The target is phosphoribosylformylglycinamidine synthase subunit PurS from an unclassified Candidatus Omnitrophota bacterium.

Target sequence: MRAHVYVTLKPGLLDAQGKTIKSALESLGFKGVKEVRVGKYLELDLNHGGTKAAKRDVARMCQKLLANPVVETYQIAIDQR

Starting antibody Fv, numbered sequentially along each chain: VH: QVQLVQSGAEVKKPGSSVKVSCKASGGSLRNYLISWVRQAPGQGLEWMGWIVRLLRMTNYAQKFQGRVIITADESSNTAYMELNSLKSEDTAVYYCAKGKSDDDDDPNVVDFTALDIWGQGTMVTVSS VL: DIVLTQTPLSLPVSLGDQASISCRSSQSLDGSNSSASLHWYLQKPGQSPKLLIYKVSNRASGVPDRFSGSGSGTDFTLKISRVEAEDLGVYFCSQMTFKEPTTFGAGTKLELK

Backbone model:
């Protein structure tokens, strides 16, 4: 089983890294950048064949470690390859 | 019970566009995998693309890249497929279909498995 | 793209016969372990396709136990132990994953002799 995990800041929270990147892009001459939001993308290769329990384990990994539940959200795409 | 209901049949001229709707009921399309598949008369099934609103992602078959636009509207619980620059070989029945999910109502998970619920199909005829 | 080759393309049967349909993929569909992204659909005349078997061998809800799927790697088989009139139609194999384009076999028409 492969899981594709996307971790981003909750909507409306200040993204200090995103603001810094936006300023740097403007300094390099890229105009019209409205906002930059930074997140994490993780690929998890698991030994499970996509069982219901394995999918719930990925969600728990996000809740316990991969995402900070106070300030981040996560989305998971489950794939057999 | 989830159901997908598509818009009615259309007759179009070459060079025009068509937009087919696919309304979901019995669940939210937000974390559904919605695929579009077509079938020309007497032919097999051809995948066009999918949308997952949860991930803000679309994926199109290379054959249709640049001609197809797949969108979803959460407020109406409806997905759309627009095919531009129609040709006679685009005459087909167009289906929307939903990916099977093993996890009930987890709003943060989408599964990429088989297509378990299909719309009734929309016949699009392109003729001069 | 992953090419799925179905054989035979037409399968004439009598009611009560056993039937067997093959699907071969151009590359292995196995994951790291026990299941593959290979599925079977039945399309009856004038109807939408319906899911029959998912992940090689799992019957969809309401599918009779006379249908069974098997296989691994590149070779997959759908079997019908005793064909009934309601089983007539076109059978498609398909593969679907997150990263790969979804593909279908050309179909196998199960029809009366």
């Amino acid at each position: 089983m492969r899981a594709h995990v996307y971790v981003t800041l909750k909507p409306g929270l200040l993204d200090a890294q995103g603001k810094t990147i936006k300023s740097a892009l403007e300094s390099l001459g890229f105009k019209g950048v409205k906002e930059v939001r930074v997140g994490k993308y993780l690929e998890l290769d698991l030994n499970h064949g996509g069982t219901k329990a394995a999918k719930r384990d990925v969600a728990r990994m996000c809740q316990k470690l991969l995402a900070n539940p106070v300030v981040e959200t996560y989305q998971i795409a489950i794939d057999q390859r | 019970q989830v159901q997908l209901v598509q818009s009615g049949a259309e007759v179009k001229k070459p060079g025009s566009s068509v937009k087919v709707s696919c309304k979901a009921s019995g669940g939210s399309l937000r974390n559904y995998l919605i695929s579009w598949v077509r079938q020309a008369p007497g032919q097999g099934l051809e995948w066009m693309g999918w949308i997952v609103r949860l991930l803000r992602m679309t994926n199109y078959a290379q054959k249709f890249q640049g001609r197809v636009i797949i969108t979803a509207d959460e407020s109406s619980n409806t997905a759309y497929m627009e095919l531009n620059s129609l040709k006679s070989e685009d005459t087909a029945v167009y289906y929307c279909a939903k990916g099977k999910s093993d996890d009930d109502d987890d709003p943060n998970v989408v599964d990429f498995t088989a297509l378990d619920i299909w719309g009734q199909g929309t016949m699009v005829t392109v003729s001069s | 793209d992953i090419v799925l080759t179905q054989t035979p393309l037409s399968l004439p049967v009598s009611l009560g016969d056993q039937a067997s349909i093959s699907c071969r993929s151009s590359q292995s569909l196995d994951g790291s372990n026990s299941s593959a992204s290979l599925h079977w659909y039945l399309q009856k005349p004038g109807q939408s396709p319906k899911l029959l078997i998912y992940k090689v061998s799992n019957r969809a809800s309401g599918v009779p136990d006379r249908f069974s799927g098997s296989g691994s790697g590149t070779d997959f088989t759908l079997k019908i132990s005793r064909v009934e009139a309601e089983d007539l139609g076109v059978y498609f194999c398909s593969q679907m994953t997150f990263k790969e384009p979804t593909t279908f076999g050309a179909g196998t028409k199960l029809e009366l002799k």

All structures and effects described here came from computation, and none was measured in an experiment.

The first variant combined heavy-chain N108L in CDR-H3 with light-chain G31Y in CDR-L1. The starting antibody, which served as the parent, had no reliable docked structure, so neither original residue could be assigned a contact. The variant ranked worse. Its placement was also uncertain, leaving no structural explanation for the decline.

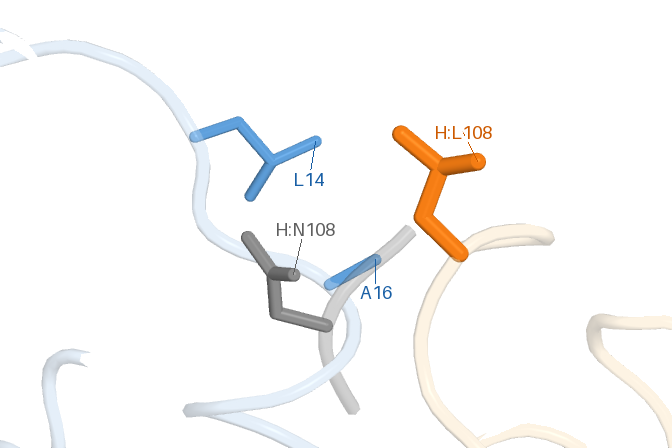
Heavy-chain N108L is shown near target L14 and A16, with the parent laid onto the variant's pose, the old side chain in gray, the new one in orange and target residues in blue. Dashes in these pictures mark polar contacts in a single prediction; a bond that most other predictions lack is treated as absent in the text.

Heavy-chain V109I and F112W enlarged two hydrophobic CDR-H3 residues whose partners on the target were unknown. Predicted affinity decreased. The model still found no convincing position for the antibody, and both changes were dropped.

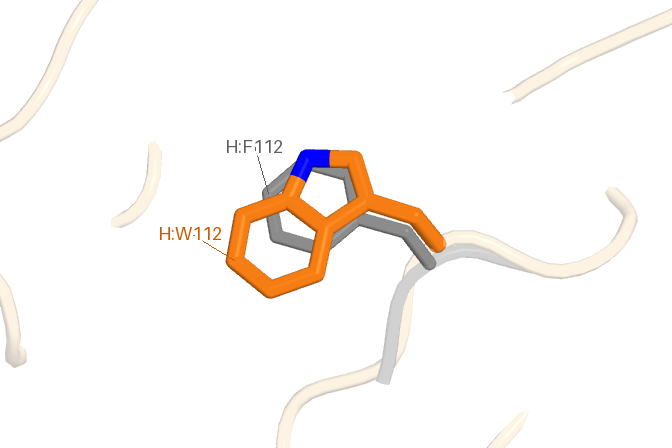
Heavy-chain F112W is shown with the parent laid onto the variant's pose and no target residue near enough to draw.

Heavy-chain L54H in CDR-H2 and V109N in CDR-H3 put polar side chains in place of aliphatic ones, again at positions without established contacts. This variant was a poorer predicted binder than the parent. Its binding mode remained unresolved, so the loss could not be traced to either change.

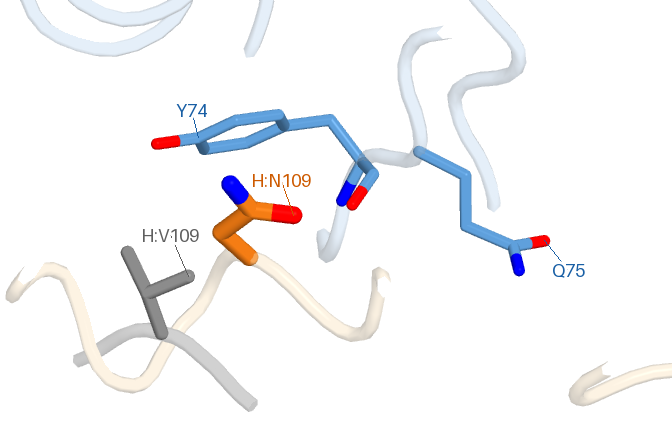
Heavy-chain V109N is shown near target Y74 and Q75, with the parent laid onto the variant's pose.

In the light chain, S37L added bulk to CDR-L1 while F98S removed an aromatic ring from CDR-L3. What the original residues touched was unknown. Predicted affinity was lower, and no dependable complex emerged, so the starting antibody remained the parent.

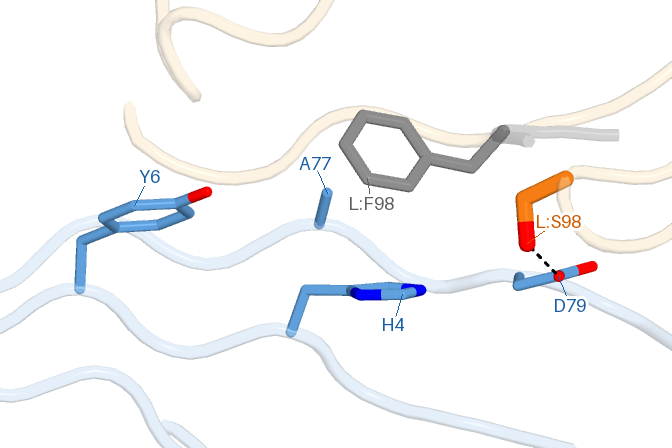
Light-chain F98S is shown with target H4, Y6, A77 and D79.

Light-chain K55Y in CDR-L2 was paired with light-chain F98M, and neither old side chain had a known partner. The pair ranked better and became the new parent. The antibody now had a credible pose, in which light-chain Y55 lay against target Q80. Light-chain M98 packed against target H4 and D79 and hydrogen-bonded to D79 through its backbone. A flexible methionine may have fitted these target strands more easily than a rigid ring, and removing a lysine may have helped near a surface with several basic residues. Because the changes came together, neither could be credited alone.

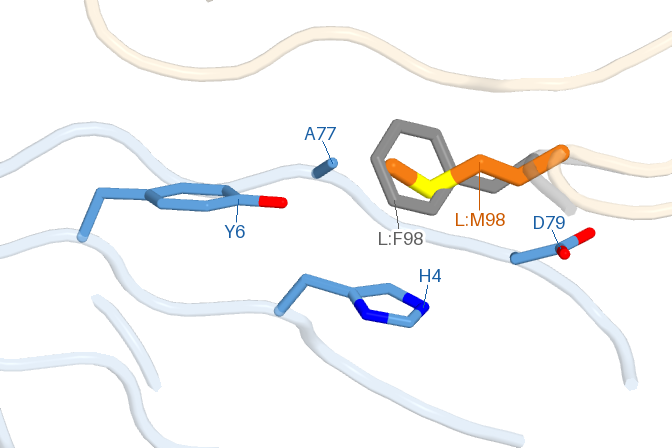
Light-chain F98M is shown with target H4, Y6, A77 and D79.

Light-chain G31S added a small polar side chain where glycine had only grazed target Q80 and R81. Predicted affinity was essentially unchanged, and the parent was kept. The serine formed a hydrogen bond to the backbone of target Q80. Such a bond near a chain end may do little more than replace one with water.

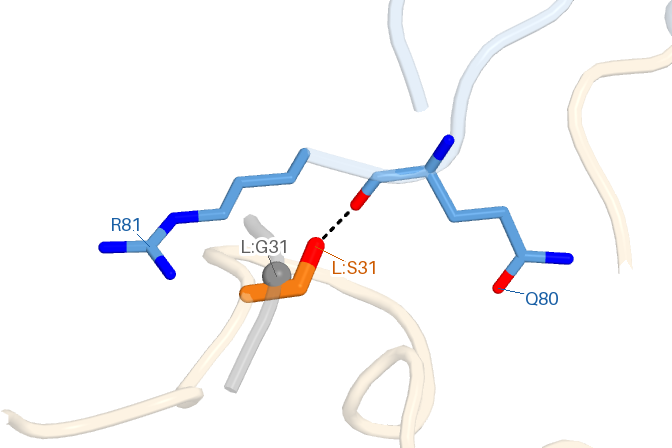
Light-chain G31S is shown with target Q80 and R81.

Light-chain S37L was then tested alone, replacing a serine that made marginal contact with target Q80. The change was expected to reduce affinity and was not retained. The leucine did pack against target Q80 and R81, and light-chain S32 gained a hydrogen bond to the backbone of target M1. A hydrophobic group may have been a poor neighbor for the polar end of the target, although the contacts themselves showed no obvious penalty.

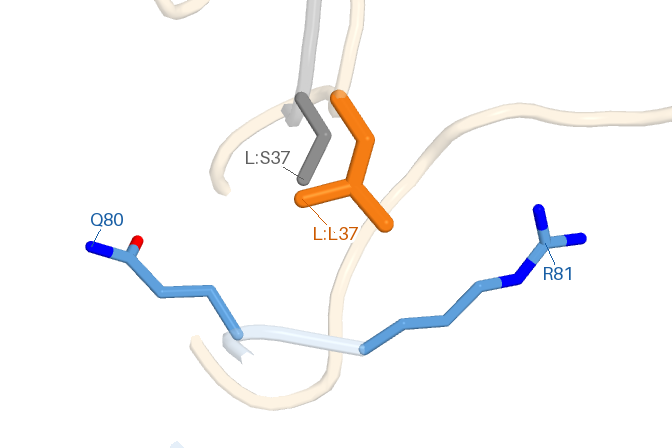
Light-chain S37L is shown with target Q80 and R81.

Heavy-chain D104W placed a large aromatic residue in the acidic stretch of CDR-H3, where the aspartate had formed a salt bridge with target K52. The variant ranked about level with the parent and was set aside. The tryptophan rested against target K52, K55 and R56, while heavy-chain V109 lost its packing with target K55. Aromatic rings can lie favorably along lysine and arginine side chains, which plausibly offset the lost interactions.

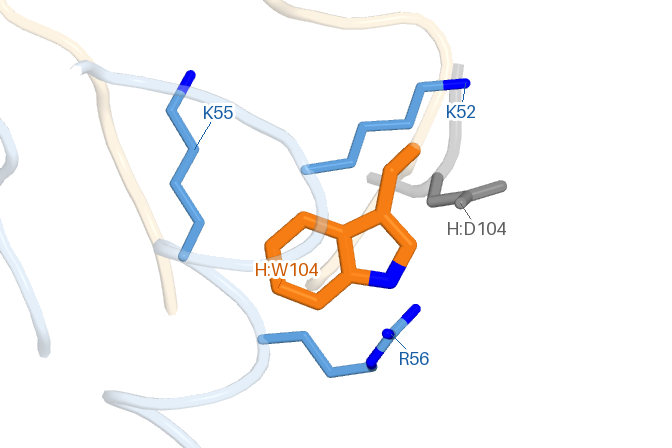
Heavy-chain D104W is shown with target K52, K55 and R56.

The next variant carried heavy-chain N108D and light-chain G31T. The asparagine had packed against target Y74 and shared a backbone hydrogen bond with target I76, while the glycine had lightly brushed target Q80 and R81. There was no appreciable shift in predicted affinity, so the parent stayed. Heavy-chain D108 kept the backbone bond but lost the packing. Light-chain T31 now leaned on target R81, and light-chain S34 on target Q80. Small gains and losses may have canceled, with the backbone bond indifferent to this exchange of side chains.

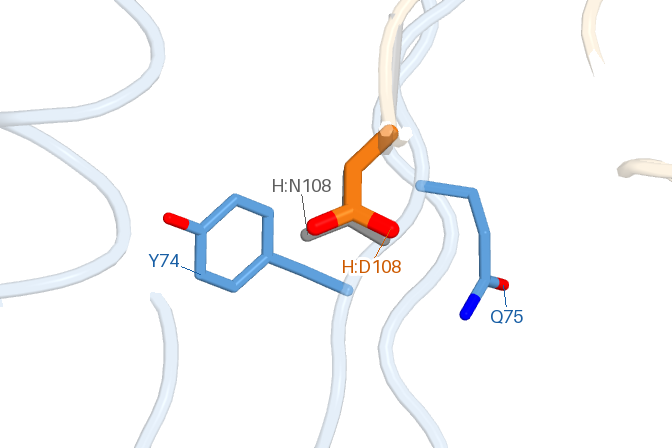
Heavy-chain N108D is shown with target Y74 and Q75.

Light-chain V56A trimmed a CDR-L2 residue that had no consistent contact with the target. Predicted affinity increased, and this variant became the parent. The alanine made no steady contact either, but heavy-chain D111 gained packing against target T51 and I78, and light-chain S32 hydrogen-bonded to the backbone of target M1. The effect appeared to be indirect, perhaps because the smaller side chain let neighboring loops settle differently.

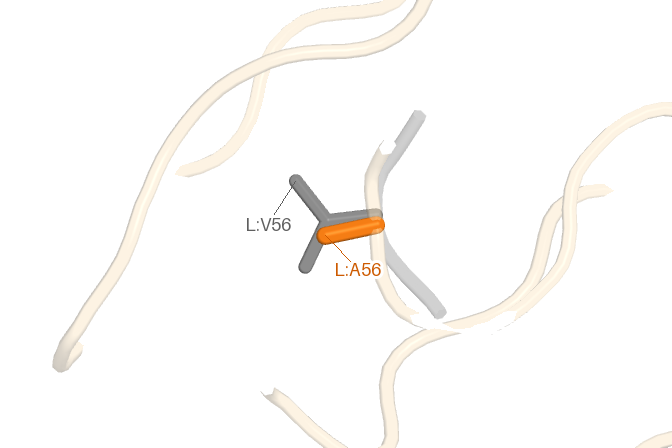
Light-chain V56A is shown with no target residue close enough to draw.

Light-chain S35N and T97S were introduced together. The CDR-L1 serine had scarcely reached target Q80, whereas the CDR-L3 threonine had packed against target D79 and R81. The result was a better predicted binder, and both changes were carried forward. Light-chain N35 made only glancing contact with target G49 and Q80, and light-chain S97 hydrogen-bonded to target R81. Light-chain S32 and S37 gained packing against target M1 and R81, respectively, although heavy-chain D111 lost its packing with target T51 and I78. Losing a methyl group may have let the hydroxyl at light-chain position 97 meet the arginine more easily, but the two contributions were not separated.

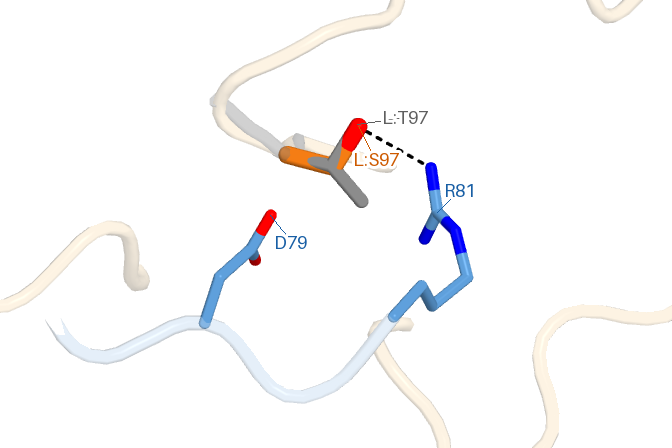
Light-chain T97S is shown with target D79 and R81.

Light-chain S97E exchanged the serine that hydrogen-bonded to target R81 for a longer, negatively charged residue. Predicted affinity fell sharply, and the serine was kept. The glutamate packed against target R81 and formed a salt bridge with it, but also came close to the like charge of target D79. In the heavy chain, D105 lost its packing and salt bridge with target K55, and D106 lost contact with target A59. Repulsion and extra length probably shifted the antibody enough to loosen CDR-H3, outweighing the new salt bridge.

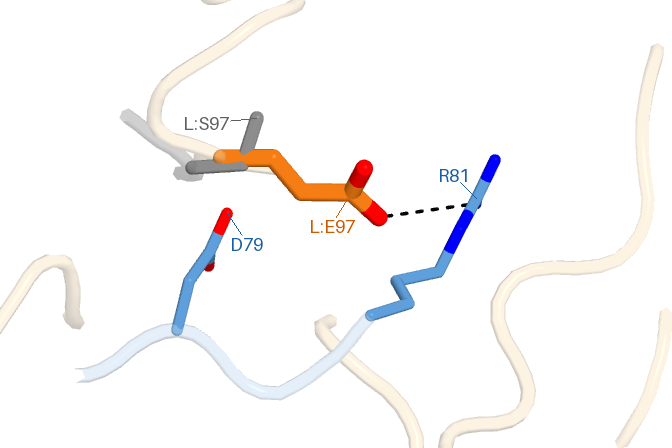
Light-chain S97E is shown with target D79 and R81.

Heavy-chain D111E lengthened by one methylene an acidic residue that packed against target K55 and formed a salt bridge with it. The change was expected to enhance affinity and was adopted into the parent. The glutamate preserved both interactions, added a hydrogen bond to target T51 and packed against target T51 and I78. Its longer reach apparently let it span the target's helix and the adjacent strand while keeping the charge pair. The light chain also gained contacts: S32 made a backbone hydrogen bond with target Q80, N33 packed against target N47, and Y55 met target T51.

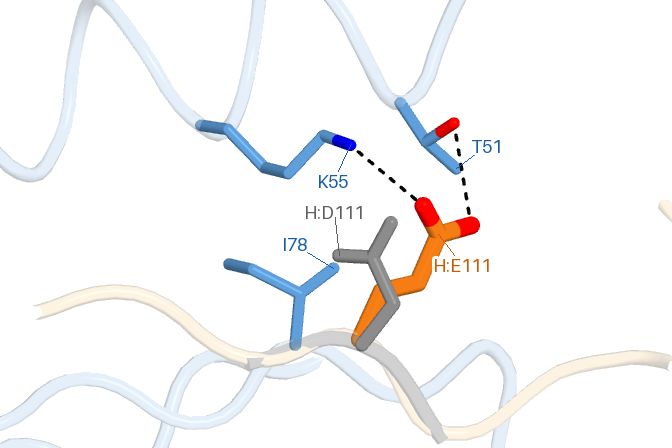
Heavy-chain D111E is shown with target T51, K55 and I78.

Heavy-chain E111K and light-chain S97R put positive charges in place of the glutamate that engaged target T51, K55 and I78 and the serine bonded to target R81. This variant ranked far worse and was discarded. The model could no longer place the antibody with confidence. Repulsion from target K55 and R81 was a likely cause, though the share of each change was unknown.

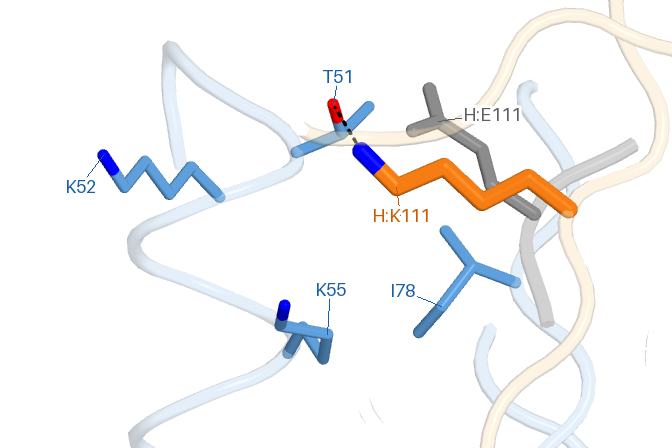
Heavy-chain E111K is shown with target T51, K52, K55 and I78.

Heavy-chain D102Y was combined with light-chain S97K. The aspartate had packed against target K52 and formed a salt bridge with target K55, and the serine had hydrogen-bonded to target R81. Predicted affinity was much lower, so the parent was retained. The tyrosine lay against target K55 without the salt bridge, and the new lysine only skimmed target D79 and Q80. Light-chain G31 gained a backbone hydrogen bond with target R81, but heavy-chain D104, D105 and D106 lost interactions with target K52, K55 and A59, respectively. Either the missing acid or a long cation near target R81 could have unsettled the interface.

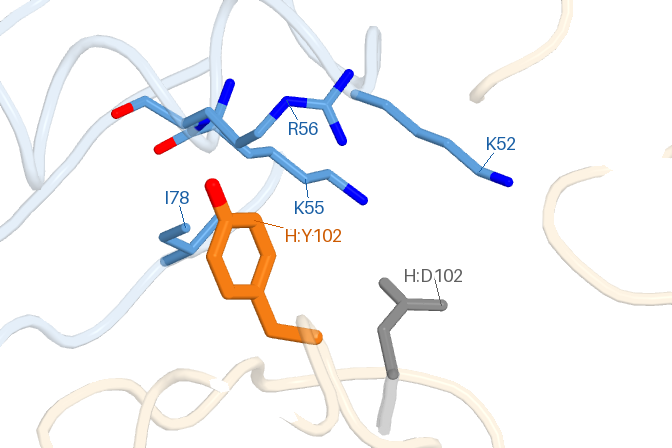
Heavy-chain D102Y is shown with target K52, K55, R56 and I78, with the parent laid onto the variant's pose.

The best design overall was the variant that introduced heavy-chain D111E, which also carried light-chain S35N, K55Y, V56A, T97S and F98M. It ranked far better than the starting antibody and had a confidently predicted interface.

Final sequence: VH: QVQLVQSGAEVKKPGSSVKVSCKASGGSLRNYLISWVRQAPGQGLEWMGWIVRLLRMTNYAQKFQGRVIITADESSNTAYMELNSLKSEDTAVYYCAKGKSDDDDDPNVVEFTALDIWGQGTMVTVSS VL: DIVLTQTPLSLPVSLGDQASISCRSSQSLDGSNSNASLHWYLQKPGQSPKLLIYYASNRASGVPDRFSGSGSGTDFTLKISRVEAEDLGVYFCSQMSMKEPTTFGAGTKLELK

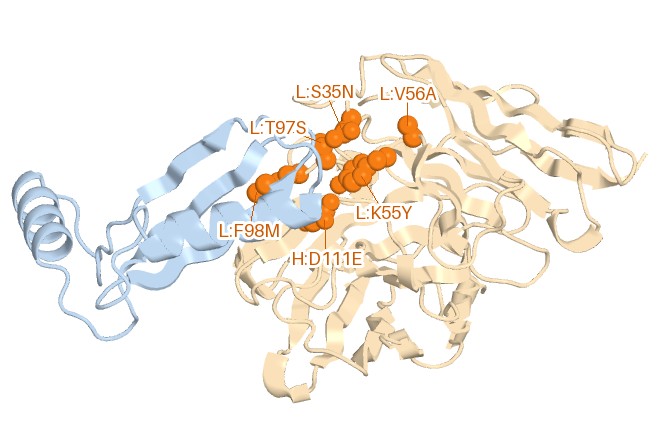
The whole final complex is shown with the target in pale blue, the antibody in pale orange and the side chains that differ from the start as orange spheres.

Overall, the predictions favored an acidic CDR-H3 facing the target's basic helix. Heavy-chain D102, D105 and E111 paired with target K55, D104 paired with target K52, and D106 hydrogen-bonded to target Q63 and Y74. Glutamate was preferred to aspartate at heavy-chain position 111, while position 104 tolerated tryptophan. Heavy-chain N108, V110 and F112 made backbone hydrogen bonds along the target strand at I76 and I78. Hydrophobic side chains supplied much of the surrounding packing: heavy-chain V109, V110 and F112 against target I76 and A77, heavy-chain L54 against target Q75, and heavy-chain L55 and M57 against target Y6.

In the light chain, the predictions favored M98 against target H4, A77 and D79 together with Y55 against target T51 and Q80, with a small residue at position 56. Neutral polar residues suited the target's chain ends and nearby loop, with light-chain S32 at target M1 and Q80, N33 at target N47 and H48, N35 at target Q80, and Q95 and S97 at target R81. The predictions argued against leucine at light-chain position 37 and against long charged residues at light-chain position 97, beside the opposite charges of target D79 and R81. Variants that removed an acid facing target K55 also fared poorly, although each carried a basic residue at light-chain position 97 as well.